Designing a minibinder against a Prevotellaceae response regulator

The target is a response regulator receiver domain protein from Prevotellaceae: MKRNGGKLLFYTNTVDFRLVQIRDICVFLYDHEARVWTVIAAGCDRPLRLKRNVTKETLLKIDDSFVQVSQKHIININYLLEVRDNVCRFYPPFDKIDNVTVGRFFRRKLISRYNSL

The starting binder is: DEARFILEMYRDIKEYFRLMIKELPEDSDFYRRLRRRFRRYERAVRRYFRRPGRADDDELERLVDEVMDEFERIFELMDEVEEELDREERRRRR

Structure prediction before any mutation:
Amino acid sequence: MKRNGGKLLFYTNTVDFRLVQIRDICVFLYDHEARVWTVIAAGCDRPLRLKRNVTKETLLKIDDSFVQVSQKHIININYLLEVRDNVCRFYPPFDKIDNVTVGRFFRRKLISRYNSL
Amino acid sequence: DEARFILEMYRDIKEYFRLMIKELPEDSDFYRRLRRRFRRYERAVRRYFRRPGRADDDELERLVDEVMDEFERIFELMDEVEEELDREERRRRR
Repeated sequence: MKRNGGKLLFYTNTVDFRLVQIRDICVFLYDHEARVWTVIAAGCDRPLRLKRNVTKETLLKIDDSFVQVSQKHIININYLLEVRDNVCRFYPPFDKIDNVTVGRFFRRKLISRYNSL
Repeated sequence: DEARFILEMYRDIKEYFRLMIKELPEDSDFYRRLRRRFRRYERAVRRYFRRPGRADDDELERLVDEVMDEFERIFELMDEVEEELDREERRRRR
């Protein structure tokens, strides 16, 4: 984990950008038709679209809390409240997100992040 | 850059393909469809990387579009396969 910044720069057009705290990011969602990742973060009233050349590997290296849970979803586990019927439920302010699923080949890796009781 | 992006996509899909194909019966419709679709995707990727160094911008764009079209198609098929594997797992656990 890099100590400096704790923020990511997202371009909103060719010259404008928005800074987002890593700890404010809940989930990255891949839109395969548009061929881009998007991000849902606190303080952003709309999902932010990333550049086309941003890869899954780039996103996963940003922070240890980012975990891939399906082919098209990377979550911040610090916001994960529960998984029910393979659907992720998140703590506020992300509690209305209901379209993030855990894929078959990703379940064990997600579970392995926790001690079970 | 674009070439690195396409290569990383290919590596990811290939790994996912290898995981899925192990779970499917070799005589199943999904097994045959997944292998066929992956081969088409792989050929599109290979055409992109084997392009002549003098390919113009229109030819390059067409090659990239073909890769991305095949990616969408295998991505959709993989979602179908995952749903079927989840249904099979639920049946066995009932």

All structures and outcomes here are computational predictions, not laboratory measurements.

Problem: The binder's helix 3 rests Met68 against the target's Arg35, and Glu72 and Glu76 against its His32, near Glu33. Does changing Met68 to Asp, Glu72 to Ile and Glu76 to Phe loosen the predicted hold?

Solution: No, it is about the same, and the starting design remains the current lead. The mutant's placement is uncertain, so contacts cannot explain the tie.

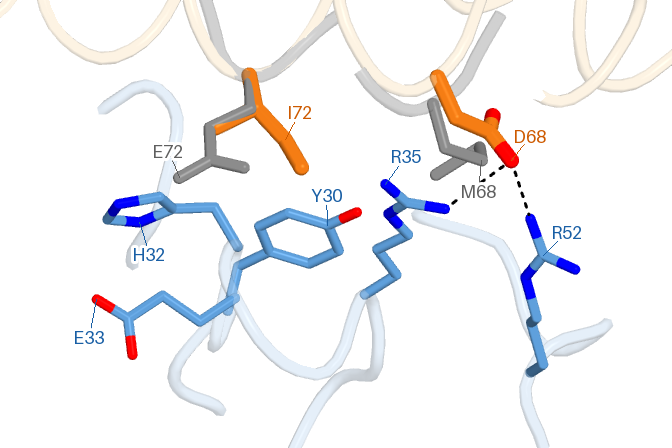
Met68 to Asp and Glu72 to Ile near the target's Tyr30, His32 and Arg35, with old side chains gray, new ones orange and target residues blue. Only one of the repeated predictions is pictured each time, with dashes for its possible hydrogen bonds; a bond that most other predictions lack is treated as absent in the text.

Problem: Asp69, in binder helix 3, forms a salt bridge with the target's Arg35. Does Asp69 to Ser improve predicted binding?

Solution: No, it is on a par, and the lead stands. Ser69 makes no lasting contact, which suggests this bridge is dispensable.

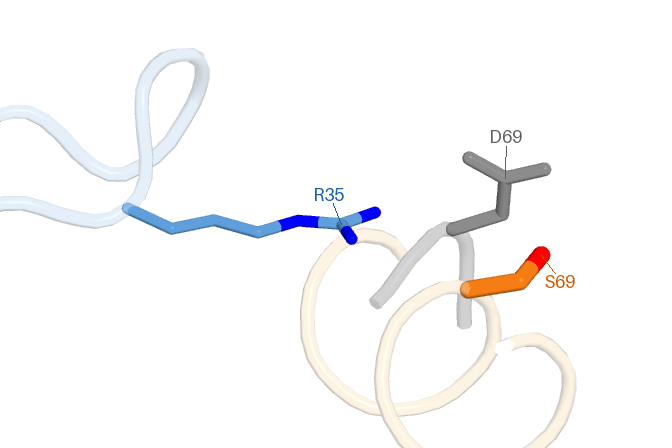
Asp69 to Ser beside the target's Arg35.

Problem: In binder helix 1, Glu8 hydrogen-bonds to the target's Thr55, and Tyr16 lies against its Gln71, Phe105 and Phe106. Is a mutant combining Glu8 to Trp, Tyr16 to Asp and Asp69 to Ser a downgrade?

Solution: Yes, a predicted downgrade, with no reliable pose. Ser69 alone is neutral, so suspicion falls on helix 1, where aspartate would be a poor partner for aromatic rings.

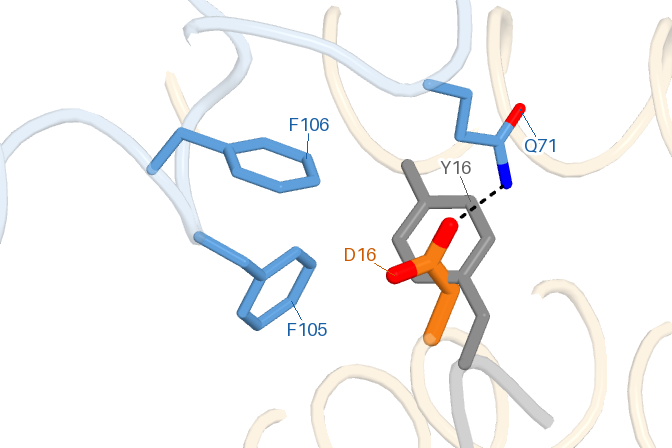
Tyr16 to Asp near the target's Gln71, Phe105 and Phe106.

Problem: The binder's Glu23 pairs with the target's Arg104, Asp65 with Arg35, and Glu89 with Arg104 and Arg107. How would binding shift with Glu23 to Arg, Asp65 to Asn and Glu89 to Gln?

Solution: It is predicted to weaken, and the mutant cannot be placed with confidence. Stripping acids from an interface rich in target arginines is a plausible cause, though no single substitution can be blamed.

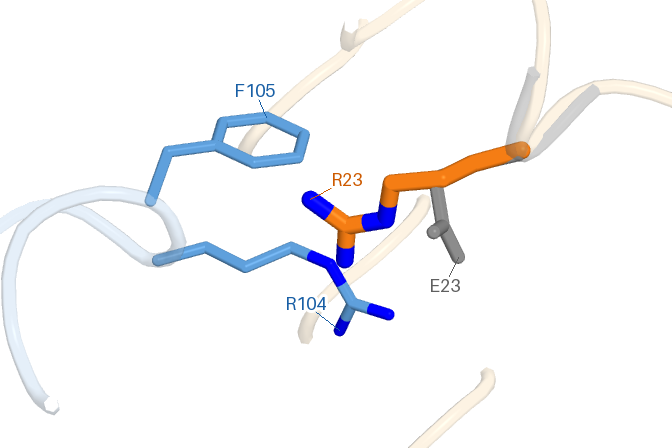
Glu23 to Arg near the target's Arg104 and Phe105, with the mutant laid onto the earlier design's pose.

Problem: The binder's Glu76 touches the target's His32 and sits near the like charge of Glu33. Suppose we change Glu76 to Arg. Is that an upgrade?

Solution: Yes, a predicted upgrade, and it becomes the current lead. Arg76 keeps the His32 contact and hydrogen-bonds to its backbone, while the binder's Glu72 gains hydrogen bonds to the target's Tyr30 and His32. These bonds and relief from repulsion probably both help.

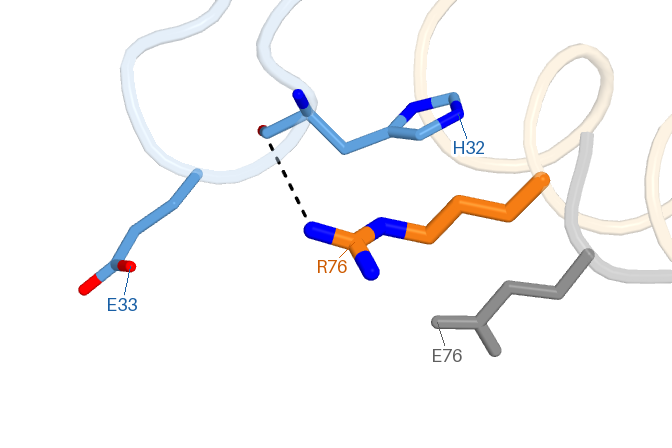
Glu76 to Arg beside the target's His32 and Glu33.

Problem: The binder's Met20 leans on the target's Phe105, Met78 grazes Gln71, and Glu82 sits against Gly103. Would Met20 to Phe, Met78 to Ala and Glu82 to Asp hurt?

Solution: Yes, they are predicted to hurt badly. No dependable pose emerges, so the cause is unresolved.

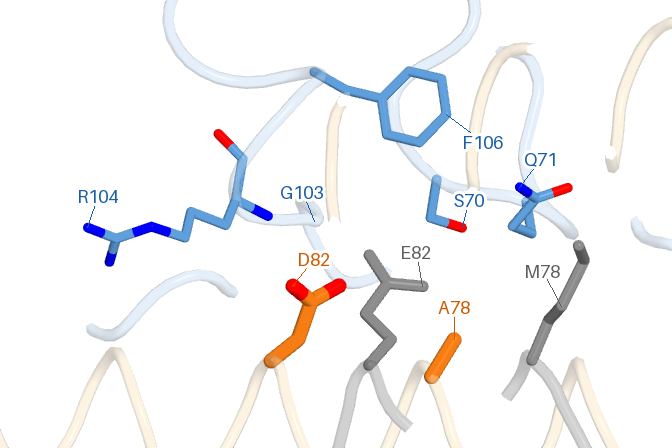
Glu82 to Asp and Met78 to Ala near the target's Gln71, Gly103 and Arg104.

Problem: The binder's Glu8 hydrogen-bonds to the target's Thr55, while Glu23 and Asp69 pair with its Arg104 and Arg35. Do Glu8 to Ser, Glu23 to Gln and Asp69 to Phe reduce the hold?

Solution: Yes, the predicted hold is reduced, and the placement is uncertain. Since Asp69 seems expendable, losing either glutamate may matter, although the bulk of Phe69 could too.

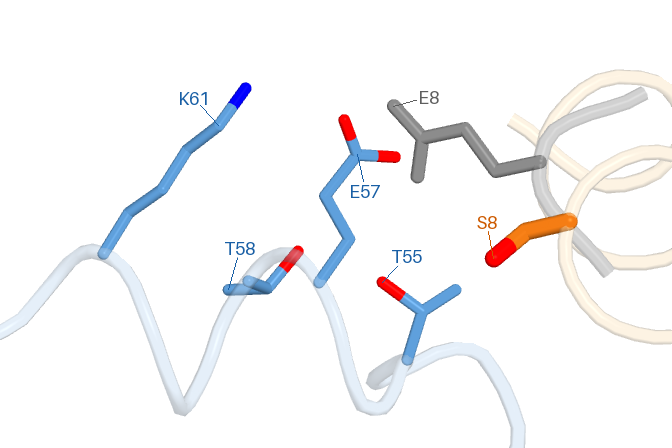
Glu8 to Ser near the target's Thr55 and Glu57.

Problem: The binder's Asp12 forms a salt bridge with the target's Lys56, Tyr16 meets Gln71, Phe105 and Phe106, and Phe75 meets Tyr30, His32 and Gln71. Do Asp12 to Ser, Tyr16 to Ile and Phe75 to Leu improve binding?

Solution: No, predicted binding is comparable, and the lead is unchanged. The binder shifts: Ser12 hydrogen-bonds to Lys56 and Gln71, Ile16 keeps both phenylalanines, and Leu75 settles against Gln71 and Lys72. Gains and losses may cancel.

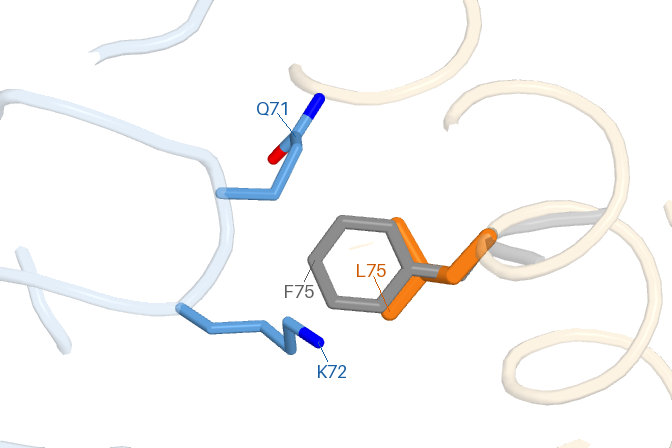
Phe75 to Leu near the target's Gln71 and Lys72, with the old binder laid onto the new pose.

Problem: The binder's Asp12 and Tyr16 make those same contacts, while its Arg39, in helix 2, has no regular target partner. Is a mutant with Asp12 to Ser, Tyr16 to Met and Arg39 to Glu a downgrade?

Solution: No, it is a predicted upgrade, and all three carry forward. Ser12 hydrogen-bonds to the target's Lys56, Met16 keeps the tyrosine's partners, and Glu39 has no steady partner either. Flexible methionine may fit the aromatic patch more comfortably, but the credit cannot be divided.

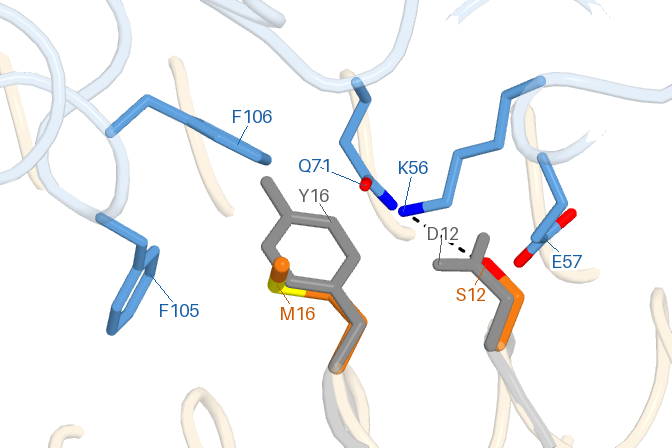
Tyr16 to Met and Asp12 to Ser near the target's Lys56, Gln71, Phe105 and Phe106.

Problem: The binder's Met68 now only brushes the target's Arg35 and Arg52. How would binding shift with Met68 to Ile?

Solution: It is predicted to strengthen, giving a new lead. Ile68 nestles against Arg52, and the binder's Phe75 picks up the target's Lys72. A compact, branched side chain may sit better along the arginine's hydrocarbon stem.

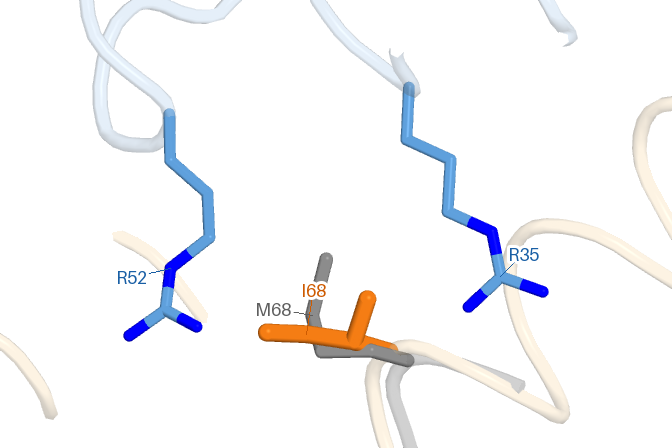
Met68 to Ile near the target's Arg35 and Arg52.

Problem: The binder's Glu2, in helix 1, has no stable contact, Met78 skims the target's Gln71, and Asp79 bonds with His32 and Lys72. Suppose we make Glu2 to Tyr, Met78 to Asn and Asp79 to Glu. Is that an upgrade?

Solution: Yes, predicted binding improves, and this mutant takes the lead. Tyr2 just reaches the target's Arg52, Asn78 makes a backbone hydrogen bond with Gln71, and Glu79 trades Lys72 for Gln71 while keeping His32. The binder's Glu61 and Glu82 gain bonds to Arg52 and Gln71 respectively, though Ser12 and Arg76 lose their hydrogen bonds. A richer network around Gln71 may explain the joint gain.

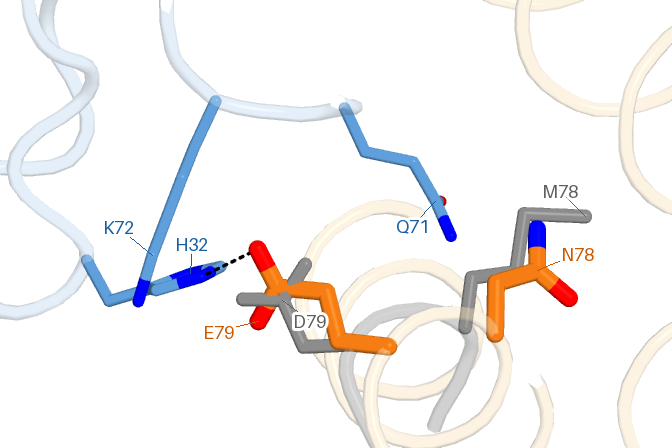
Asp79 to Glu and Met78 to Asn near the target's His32, Gln71 and Lys72.

Problem: The binder's Glu82 hydrogen-bonds to the target's Gln71 and to the backbone of Arg104 and Phe105. Would Glu82 to Asp hurt?

Solution: Yes, it is predicted to hurt. Asp82 has the same charge but hardly reaches those residues, so length appears to matter. This may also contribute to the earlier loss involving Asp82.

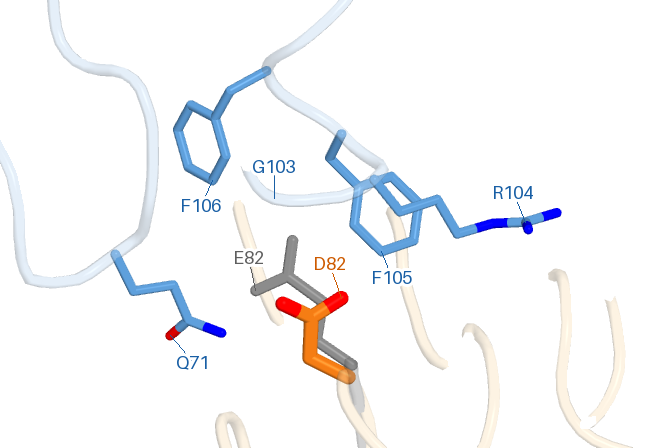
Glu82 to Asp beside the target's Gln71 and its Gly103 to Phe106 loop.

Problem: The binder's Phe75 lies against the target's Tyr30, His32, Gln71 and Lys72. Does Phe75 to Ile loosen the hold?

Solution: Yes, the predicted hold drops sharply. Ile75 keeps Tyr30 and His32 but stops packing against Gln71 and Lys72, despite a backbone hydrogen bond with Gln71. The ring seems to span a site that smaller side chains only partly cover. Leucine also covers just part, though its tie comes with other substitutions and a shifted pose.

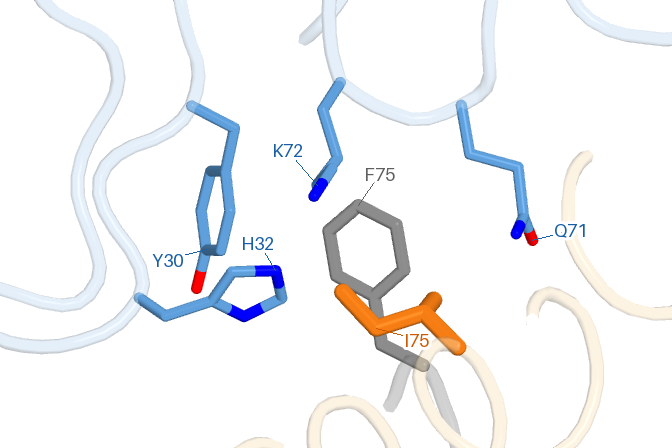
Phe75 to Ile among the target's Tyr30, His32, Gln71 and Lys72.

Problem: Leu19, in binder helix 1, rests on the target's Phe105. Does Leu19 to Phe improve binding?

Solution: No, predicted binding declines steeply. Phe19 still meets Phe105, but the binder's Phe5 loses the target's Arg52 and its Arg11 loses Glu57. The larger ring may nudge helix 1, although other contacts form and the size of the drop is not fully explained.

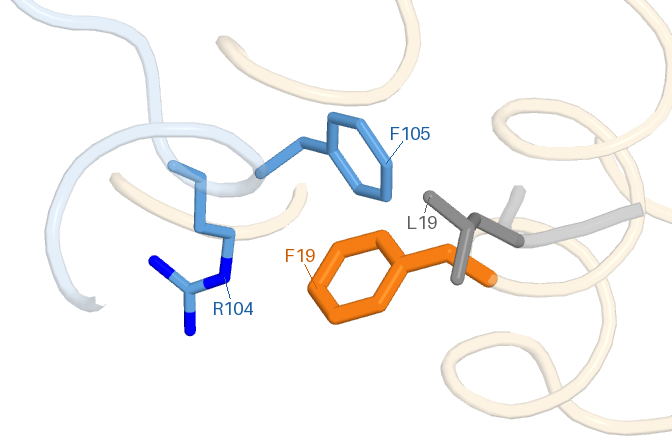
Leu19 to Phe near the target's Arg104 and Phe105.

Problem: Besides Leu19 on the target's Phe105, the binder has Glu72 hydrogen-bonded to Tyr30 and His32, and Glu89 paired with Arg104 and Arg107. Is a mutant with Leu19 to Tyr, Glu72 to Asp and Glu89 to Gln a downgrade?

Solution: Yes, a large predicted downgrade. Tyr19 stays on Phe105, Asp72 swaps its hydrogen bonds for a salt bridge with the target's Arg35, and Gln89 only hydrogen-bonds to Arg104. Any could contribute, though the result echoes the other aromatic at position 19.

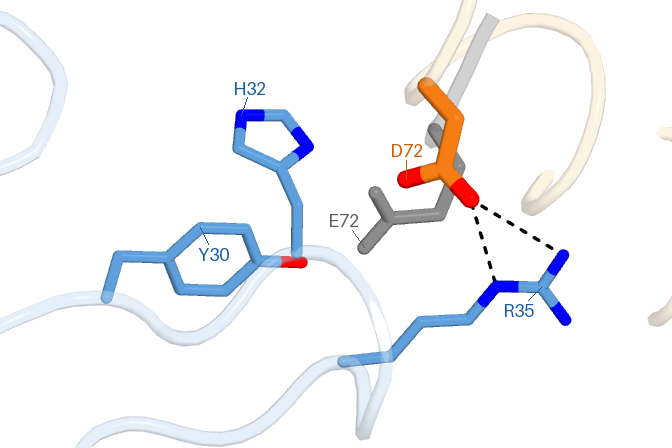
Glu72 to Asp near the target's Tyr30, His32 and Arg35.

Problem: The binder's Asn78 has a backbone hydrogen bond with the target's Gln71. How would binding shift with Asn78 to Arg?

Solution: It is predicted to weaken greatly. Arg78 hydrogen-bonds to Gln71 and presses against it, but the binder's Met16 loses that residue. Crowding, or positive charge near a basic surface, may be responsible, though the contacts do not settle it.

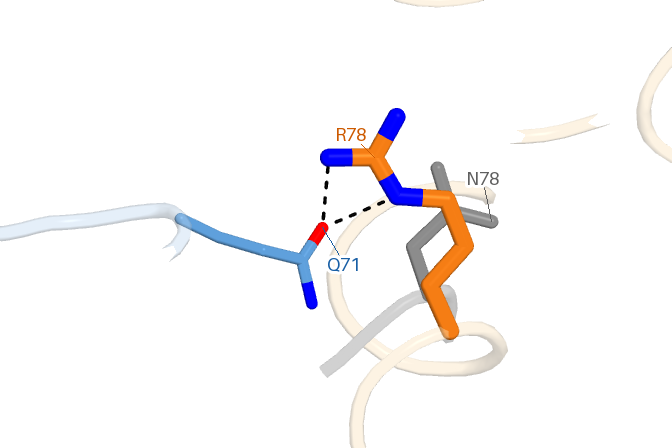
Asn78 to Arg beside the target's Gln71.

The best design carries Glu2 to Tyr, Asp12 to Ser, Tyr16 to Met, Arg39 to Glu, Met68 to Ile, Glu76 to Arg, Met78 to Asn and Asp79 to Glu. It is predicted to bind far better than the start, with a confidently modelled interface.

Its sequence is: DYARFILEMYRSIKEMFRLMIKELPEDSDFYRRLRRRFERYERAVRRYFRRPGRADDDELERLVDEVIDEFERIFRLNEEVEEELDREERRRRR

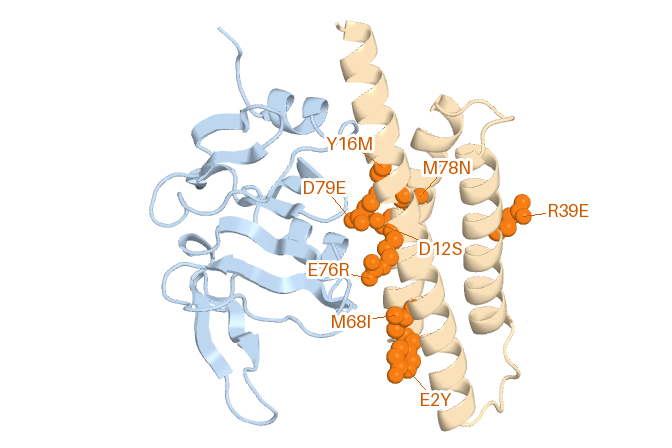
The final complex, with the target pale blue, the binder pale orange and side chains that differ from the start as orange spheres.

The predictions favor a binder that grips this target with helices 1 and 3. Nonaromatic, hydrophobic side chains at binder positions 16, 19 and 20 cover the target's Phe105, with leucine preferred to a ring at 19. Binder Phe75 spans the target's Tyr30, His32, Gln71 and Lys72, and Ile68 sits against its Arg52.

Around these, the predictions favor long polar side chains: binder Glu82 to reach the target's backbone at Arg104 and Phe105, and arginine over glutamate at binder position 76, near the target's Glu33. Binder Glu72 and Glu79 hydrogen-bond to the target's His32, and Glu23 and Glu89 pair with its Arg104, although these are only tested in combinations. The Asp69 bridge appears optional. The changes to avoid are aromatics at 19, isoleucine at 75, arginine at 78, aspartate at 82, and removing several of the acids that face the target's arginines at once.